Student: What chemical problem does this site pose?

Tutor: The target is a tyrosine-specific protein phosphatase domain-containing protein from Chloroflexota. Its site mixes oily side chains with hydroxyls, acids and exposed backbone, so a binder must cover nonpolar surface without leaving buried polar groups unpaired. Every structure and effect described here comes from computational prediction of the interface, not from measurement.

Student: Here is the target sequence: MEHVYWVWNDLLAGRSGPTRAPWNAQTLYAGGIRAVVSLAQEVNVEDLTAYGILHYRGEFPPLSLFSEGMRKAFIYMALPVWRFIDTQVTAGKPTLVHCFAGQDRTGVILSGYLVTYQGLDPEKAIAQVRAVNPLVMREEGYEATVHLLSPNKLPDPRTLL

And the starting nanobody: QVQLQESGGGLVQAGGSLRLSCAASGSGITLLNAGWYRQAPGKLRELVAAIDSKGLTDYADSVKGRFTISRDNAKNTVYLQMNSLKAEDTAVYYCNAWIVRNGLASYYWGQGTQVTVSS

Modelled complex:
């Protein structure tokens, strides 16, 4: 499976979106992928459910996260995405997360899942994702967003608005 | 149904000014964060300016000092004041916004408004 980087066991991976680097859904399924999380509105070229792959659309704007208000709003929108990922991972279903480039939005979602549901501190979660893709979260505010999270704890949504 | 509608685009001479508006419609909505993007023919859509819920702003380097993003929360409206316009500012301008309705946040794009700067 080209462009796929695994961040946690054989259960959680990231990738660039199919517009930037086309994928083959049959190859994804044969490679073990059972769920796909799309973080970008600008891509969707095929029906993954026809191949037995569950498809979740948790789409995010490609914005600079220049302020704490921007980063908290990102986390607010990420809460249901992390719950979906954990549901699949807990059921032993390998899950692929992507945006357009598979770097910033994808990097925060992958790292944030490792913090909130797998108990890593933010620095270790970021390092684990960067060990397999060193380009993640280079844009302003994305890494800082992960540092707002606490191990094994989802933030109270009321504190994020 | 929540919608974003841009207005205020048009044809303007270089050195001139325009004010774009982006109005969010829908009952029971709260506008969180918003931004303006632009797309010229043959180019990728790029961020121009962003504003968070507390009014903090950020700008692309190419527009700093010339463009100002602002908001009127009572009207659920975001503005882009564009001064000292240049030919390279010619593009379709899109707004986006993160909007909470009934405790759920969603992200919306407007349909776009054309800005054309003639020399």
């Amino acid at each position: 499976m080209e462009h796929v980087y695994w961040v946690w066991n054989d259960l959680l991976a990231g990738r660039s979106g199919p517009t930037r680097a086309p994928w083959n859904a049959q190859t994804l399924y044969a490679g073990g992928i059972r769920a796909v999380v799309s973080l970008a509105q600008e891509v969707n070229v095929e029906d993954l459910t026809a191949y037995g792959i569950l498809h979740y659309r948790g789409e995010f704007p490609p914005l600079s996260l220049f302020s704490e208000g921007m980063r908290k709003a990102f986390i607010y929108m990420a809460l249901p995405v992390w719950r979906f990922i954990d549901t699949q991972v807990t059921a032993g279903k390998p899950t692929l997360v992507h945006c357009f480039a598979g770097q910033d939005r994808t990097g925060v979602i992958l790292s944030g899942y490792l913090v909130t549901y797998q108990g890593l501190d933010p620095e270790k979660a970021i390092a684990q994702v960067r060990a397999v893709n060193p380009l993640v979260m280079r844009e302003e505010g994305y890494e800082a967003t992960v540092h707002l999270l606490s191990p094994n704890k989802l933030p109270d949504p009321r504190t994020l608005l | 149904q929540v919608q974003l509608q841009e207005s205020g685009g048009g044809l303007v001479q270089a050195g001139g000014s325009l004010r774009l508006s982006c109005a969010a419609s829908g009952s029971g909505i709260t506008l969180l964060n918003a931004g303006w993007y632009r797309q010229a023919p043959g180019k990728l859509r790029e961020l121009v300016a962003a504003i968070d819920s507390k009014g903090l702003t950020d700008y692309a380097d190419s527009v700093k000092g010339r463009f100002t993003i602002s908001r009127d929360n009572a009207k659920n409206t975001v503005y882009l004041q564009m001064n000292s316009l240049k030919a390279e500012d010619t593009a379709v301008y899109y707004c986006n916004a993160w909007i909470v309705r009934n405790g759920l946040a969603s992200y919306y794009w407007g349909q776009g408004t054309q800005v054309t700067v003639s020399s």

Numbering each chain sequentially, what does the binder change D58Y in CDR2 do?

Tutor: Predicted affinity falls. Asp58 lies against target Phe66, close to the like charge of Glu140. Tyrosine removes that charge, but the design has no reliable pose, so trouble fitting the ring is only a guess.

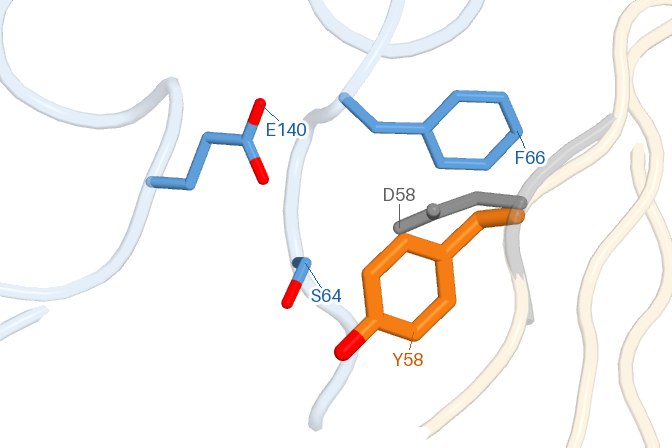
D58Y with target Ser64, Phe66 and Glu140, showing the old side chain in gray, the new in orange and target residues in blue. Here and below, any dashes link polar atoms that lie close in one sampled model; the description keeps to bonds found in a majority of the models.

Student: What about D52E in CDR2 with Y107F in CDR3?

Tutor: That design ranks worse than the start. Glu52 keeps aspartate's hydrogen bond to target Ser67. The ring at 107, without its hydroxyl, stays on target Pro61 but trades Phe60 for Glu59. Binder Trp98 loses target Leu63, and binder Trp109 switches its hydrogen bond from Gln41 to Glu59. Either change could be responsible.

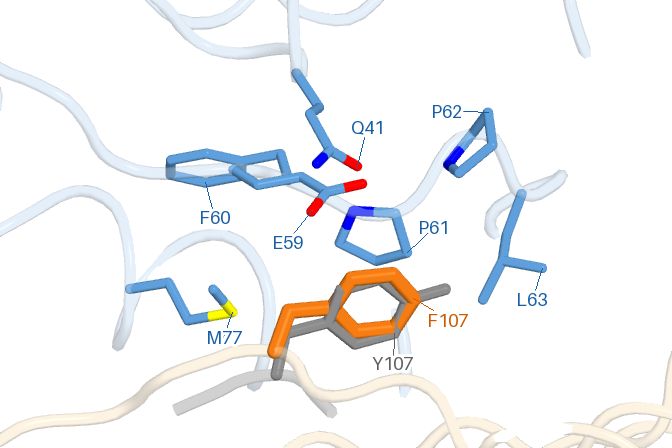
Y107F with target Glu59, Phe60 and Pro61.

Student: And D52Y with Y107Q?

Tutor: Predicted affinity falls sharply, and the binder cannot be placed with confidence. The bond from Asp52 to target Ser67 and the ring contacts of Tyr107 with target Phe60 and Pro61 may both suffer, but their effects cannot be separated.

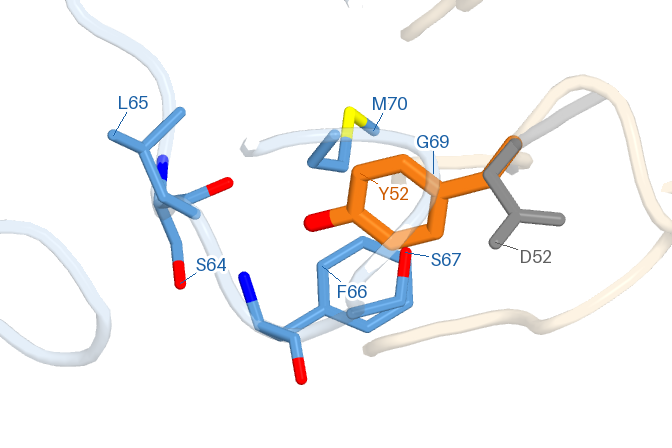
D52Y laid onto the earlier design's pose, with target Phe66, Ser67 and Met70.

Student: What does L56F do in CDR2?

Tutor: It ranks about the same. Phenylalanine, like leucine, only grazes target Phe66 and Ser67, so the ring apparently finds little to cover. Binder Val100 picks up target Tyr76 without evident benefit.

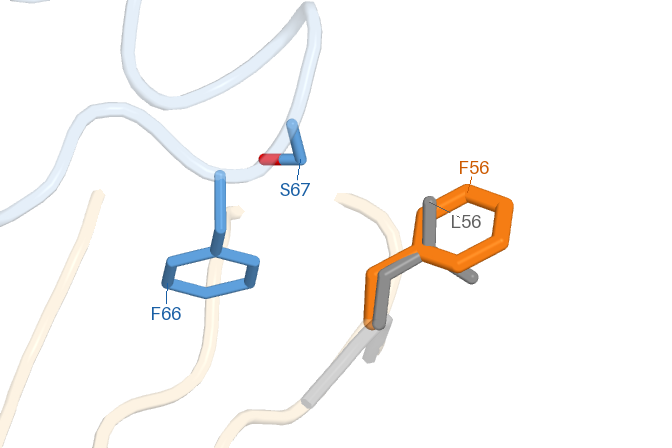
L56F with target Phe66 and Ser67.

Student: Suppose L56Y comes with its neighbor T57L?

Tutor: The pair is expected to reduce affinity. Both original residues skim target Phe66, and no dependable pose shows what their larger replacements do. The contacts leave this loss unexplained.

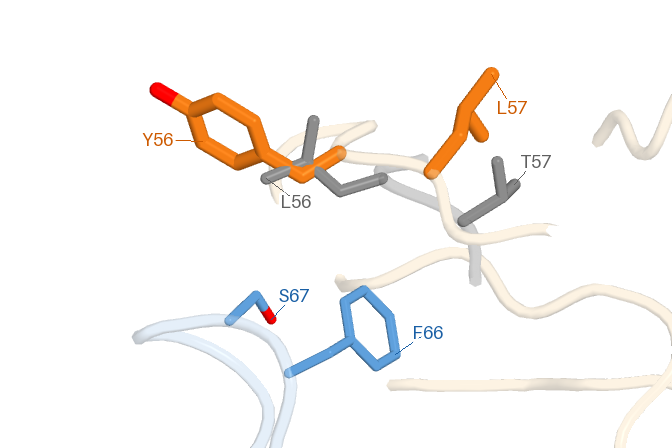
L56Y and T57L with target Phe66 and Ser67.

Student: How about N33E in CDR1 together with D58Y?

Tutor: It ranks far worse, with an uncertain pose. Asn33 hydrogen-bonds to the backbone of target Gly69 and touches Met70. Since D58Y alone costs less, glutamate probably adds harm, perhaps because a carboxylate cannot donate a hydrogen bond as an amide can.

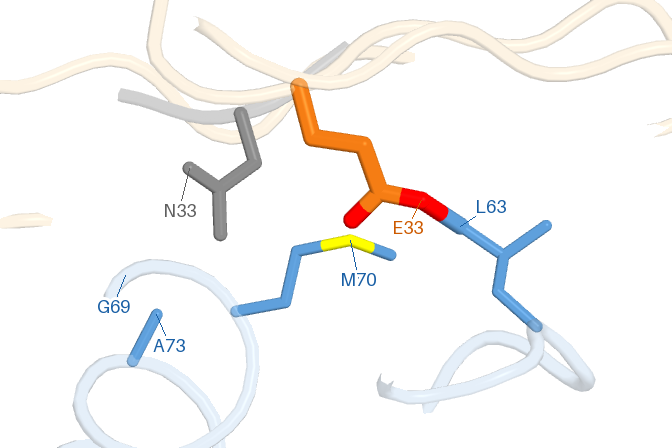
N33E with target Gly69, Met70 and Ala73.

Student: And D58T with Y107R?

Tutor: Predicted affinity drops steeply, and no trustworthy pose emerges. Threonine puts a branched side chain where Asp58 meets target Phe66, while arginine replaces the ring on target Phe60 and Pro61 with a flexible cation. That may suit the nonpolar patch poorly, though neither change is isolated.

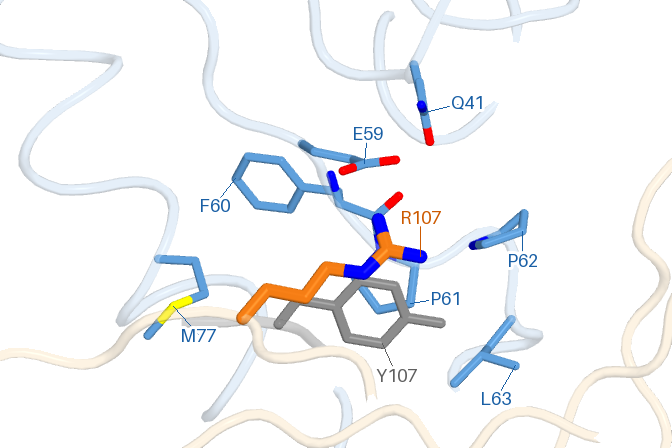
Y107R with target Glu59, Phe60 and Pro61.

Student: What happens with A105W in CDR3?

Tutor: This is expected to reduce affinity greatly. The methyl of Ala105 rests against target Tyr76, plausibly leaving no room for an indole. Without a reliable pose, crowding remains an inference. The start is still the working design.

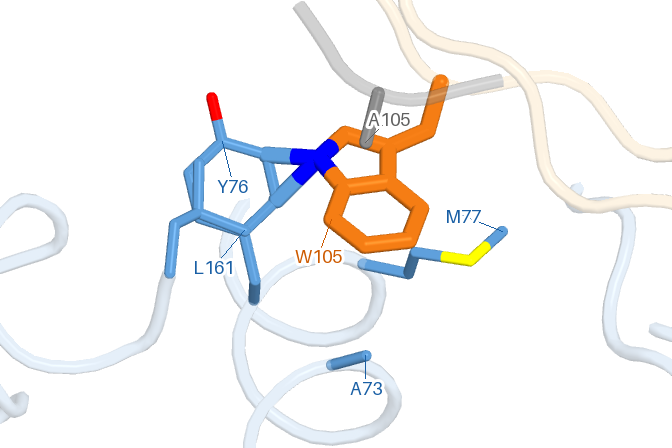
A105W with target Tyr76, Met77 and Leu161.

Student: And S106N, one position along?

Tutor: Predicted affinity rises sharply, and this becomes the working design. Neither serine nor asparagine holds a steady contact with the target. Elsewhere, binder Trp98 gains target Tyr76 while losing Leu63 and Phe74, binder Tyr107 gains target Met77, and binder Trp109 loses its bond to Gln41. Asparagine may favor a different CDR3 shape, but the contacts do not establish why it helps.

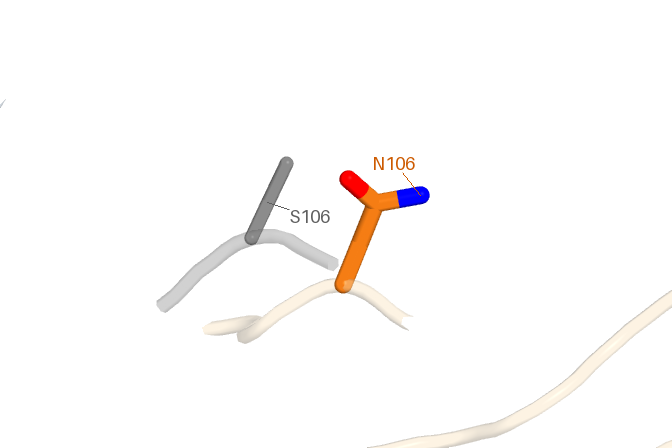
S106N, with no target residue close enough to be drawn.

Student: What does Y107W do on that background?

Tutor: It ranks better and is carried forward. In the working design, Tyr107 touches target Pro61, Leu63 and Met77. Tryptophan keeps these and reaches Met70, so its broader ring probably covers this hydrophobic patch more fully. Binder Val100 also gains target Leu161, and Trp109 recovers its bond to target Gln41.

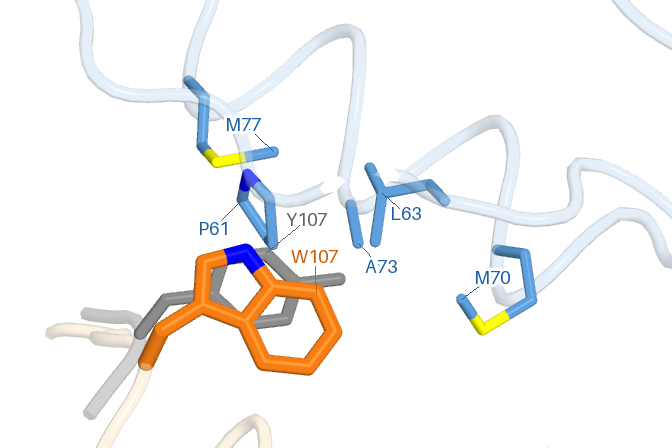
Y107W with target Pro61, Leu63, Met70 and Met77.

Student: What about N33H in CDR1 with W98F in CDR3?

Tutor: Together they are expected to enhance affinity, and both join the working design. Histidine, a possible donor like asparagine, keeps the backbone bond to target Gly69 and the Met70 contact, and now also presses against Gly69. The smaller Phe98 retains target Ala73, Tyr76 and Met77 and adds Leu161. Binder Asp52 gains target Phe66, and binder Ala105 gains Leu161. This suggests a closer fit, with neither change credited alone.

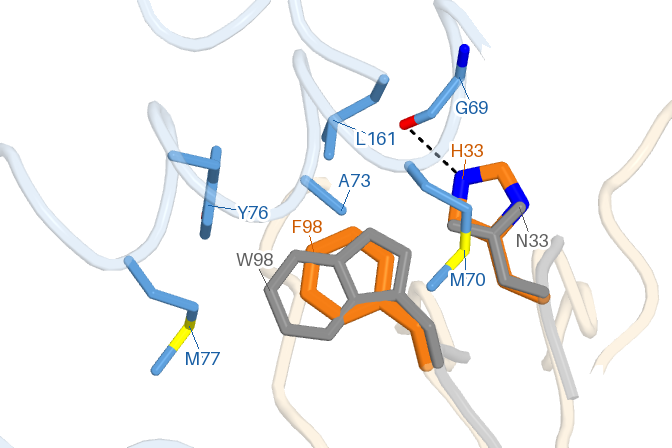
W98F and N33H with target Gly69, Met70, Ala73, Tyr76, Met77 and Leu161.

Student: How does N106V fare?

Tutor: Predicted affinity is essentially unchanged. Asn106 now brushes target Met77, whereas valine makes no lasting contact, and binder Phe98 loses Met77 too. The working design keeps asparagine.

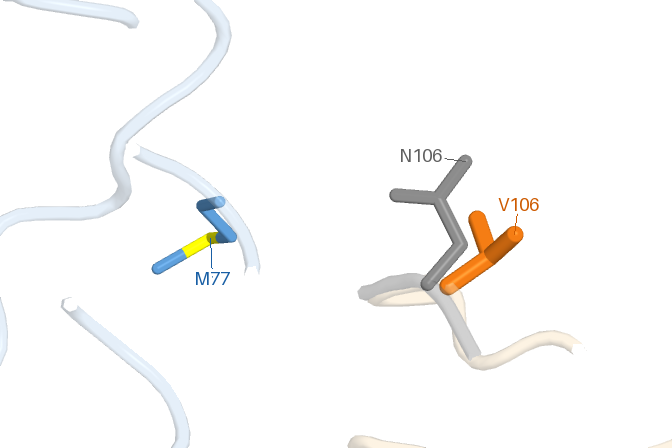
N106V with target Met77.

Student: And N106Y?

Tutor: It ranks about level, so asparagine stays. Tyrosine gives up the faint touch on target Met77 and finds no steady partner. With such different side chains tolerated, the earlier gain may reflect losing serine more than acquiring an amide, although the background has changed since.

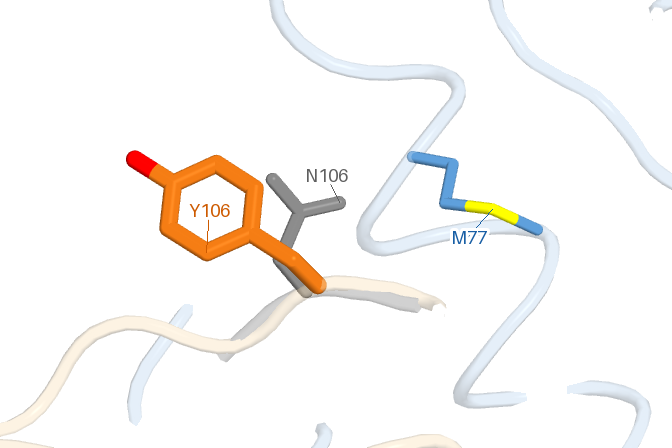
N106Y with target Met77.

Student: What does D52I do in CDR2?

Tutor: The design ranks far worse. Asp52 touches target Phe66 and hydrogen-bonds to Ser67. Isoleucine keeps Phe66 and adds Met70, but its side chain cannot accept a hydrogen bond. The extra nonpolar contact apparently fails to repay the loss of that polar pairing.

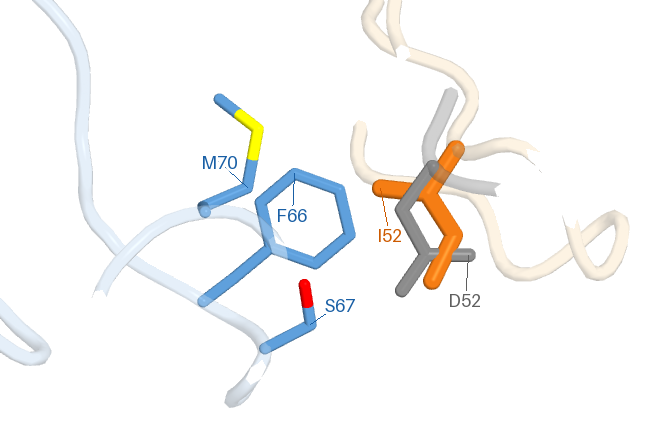
D52I with target Phe66, Ser67 and Met70.

Student: And L56V?

Tutor: Predicted affinity holds steady, and the change is not kept. Valine settles against target Phe66, which leucine only grazes, yet this peripheral contact seems to add little.

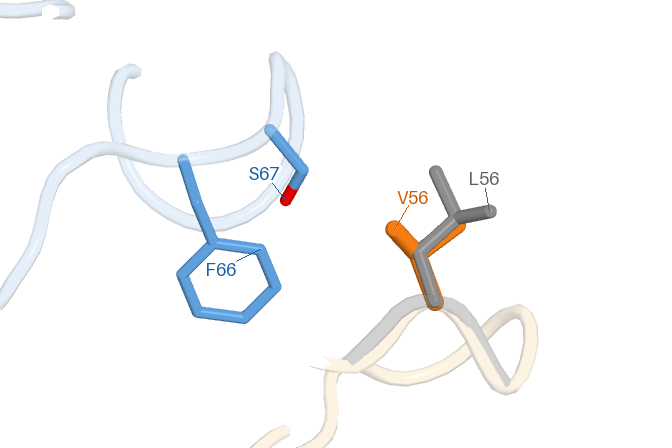
L56V with target Phe66 and Ser67.

Student: Which design comes out best overall?

Tutor: The one carrying N33H, W98F, S106N and Y107W, which ranks far better than the start and has a confidently predicted interface. Its sequence is: QVQLQESGGGLVQAGGSLRLSCAASGSGITLLHAGWYRQAPGKLRELVAAIDSKGLTDYADSVKGRFTISRDNAKNTVYLQMNSLKAEDTAVYYCNAFIVRNGLANWYWGQGTQVTVSS

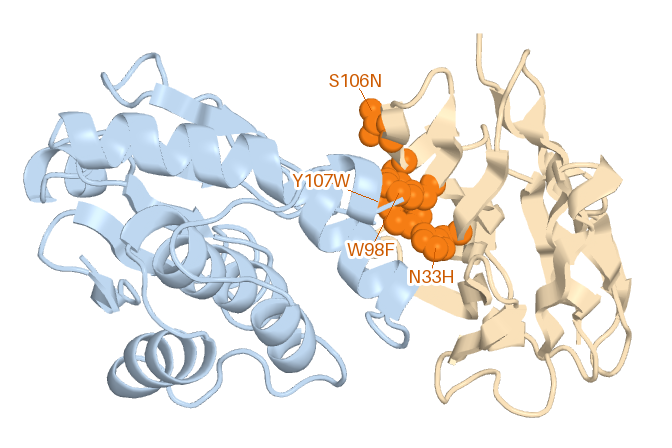
The whole final complex, with the target pale blue, the binder pale orange and side chains that differ from the start as orange spheres.

Student: So what does this target want from a binder?

Tutor: The predictions favor aromatic rings on its hydrophobic surface: binder Trp107 over target Pro61, Leu63, Met70 and Met77, and binder Phe98 against target Ala73, Tyr76, Met77 and Leu161. Beside them they favor hydrogen-bonding partners, His33 for the target's Gly69 backbone and Asp52 for its Ser67, though His33 and Phe98 are supported only as a pair. Binder Asp58 bonds to target Ser64 in the final model, while framework Tyr37 and Trp109, never varied, bond to the target's Pro62 backbone and Gln41.

On the binder, the predictions also favor a small residue at 105 and asparagine over serine at 106, where valine and tyrosine do about as well as asparagine. Position 56 tolerates leucine, phenylalanine or valine. They argue against tryptophan at 105, tyrosine at 58 and isoleucine at 52 and, less certainly because those changes come in pairs, against an acid at 33 or a nonaromatic polar side chain at 107.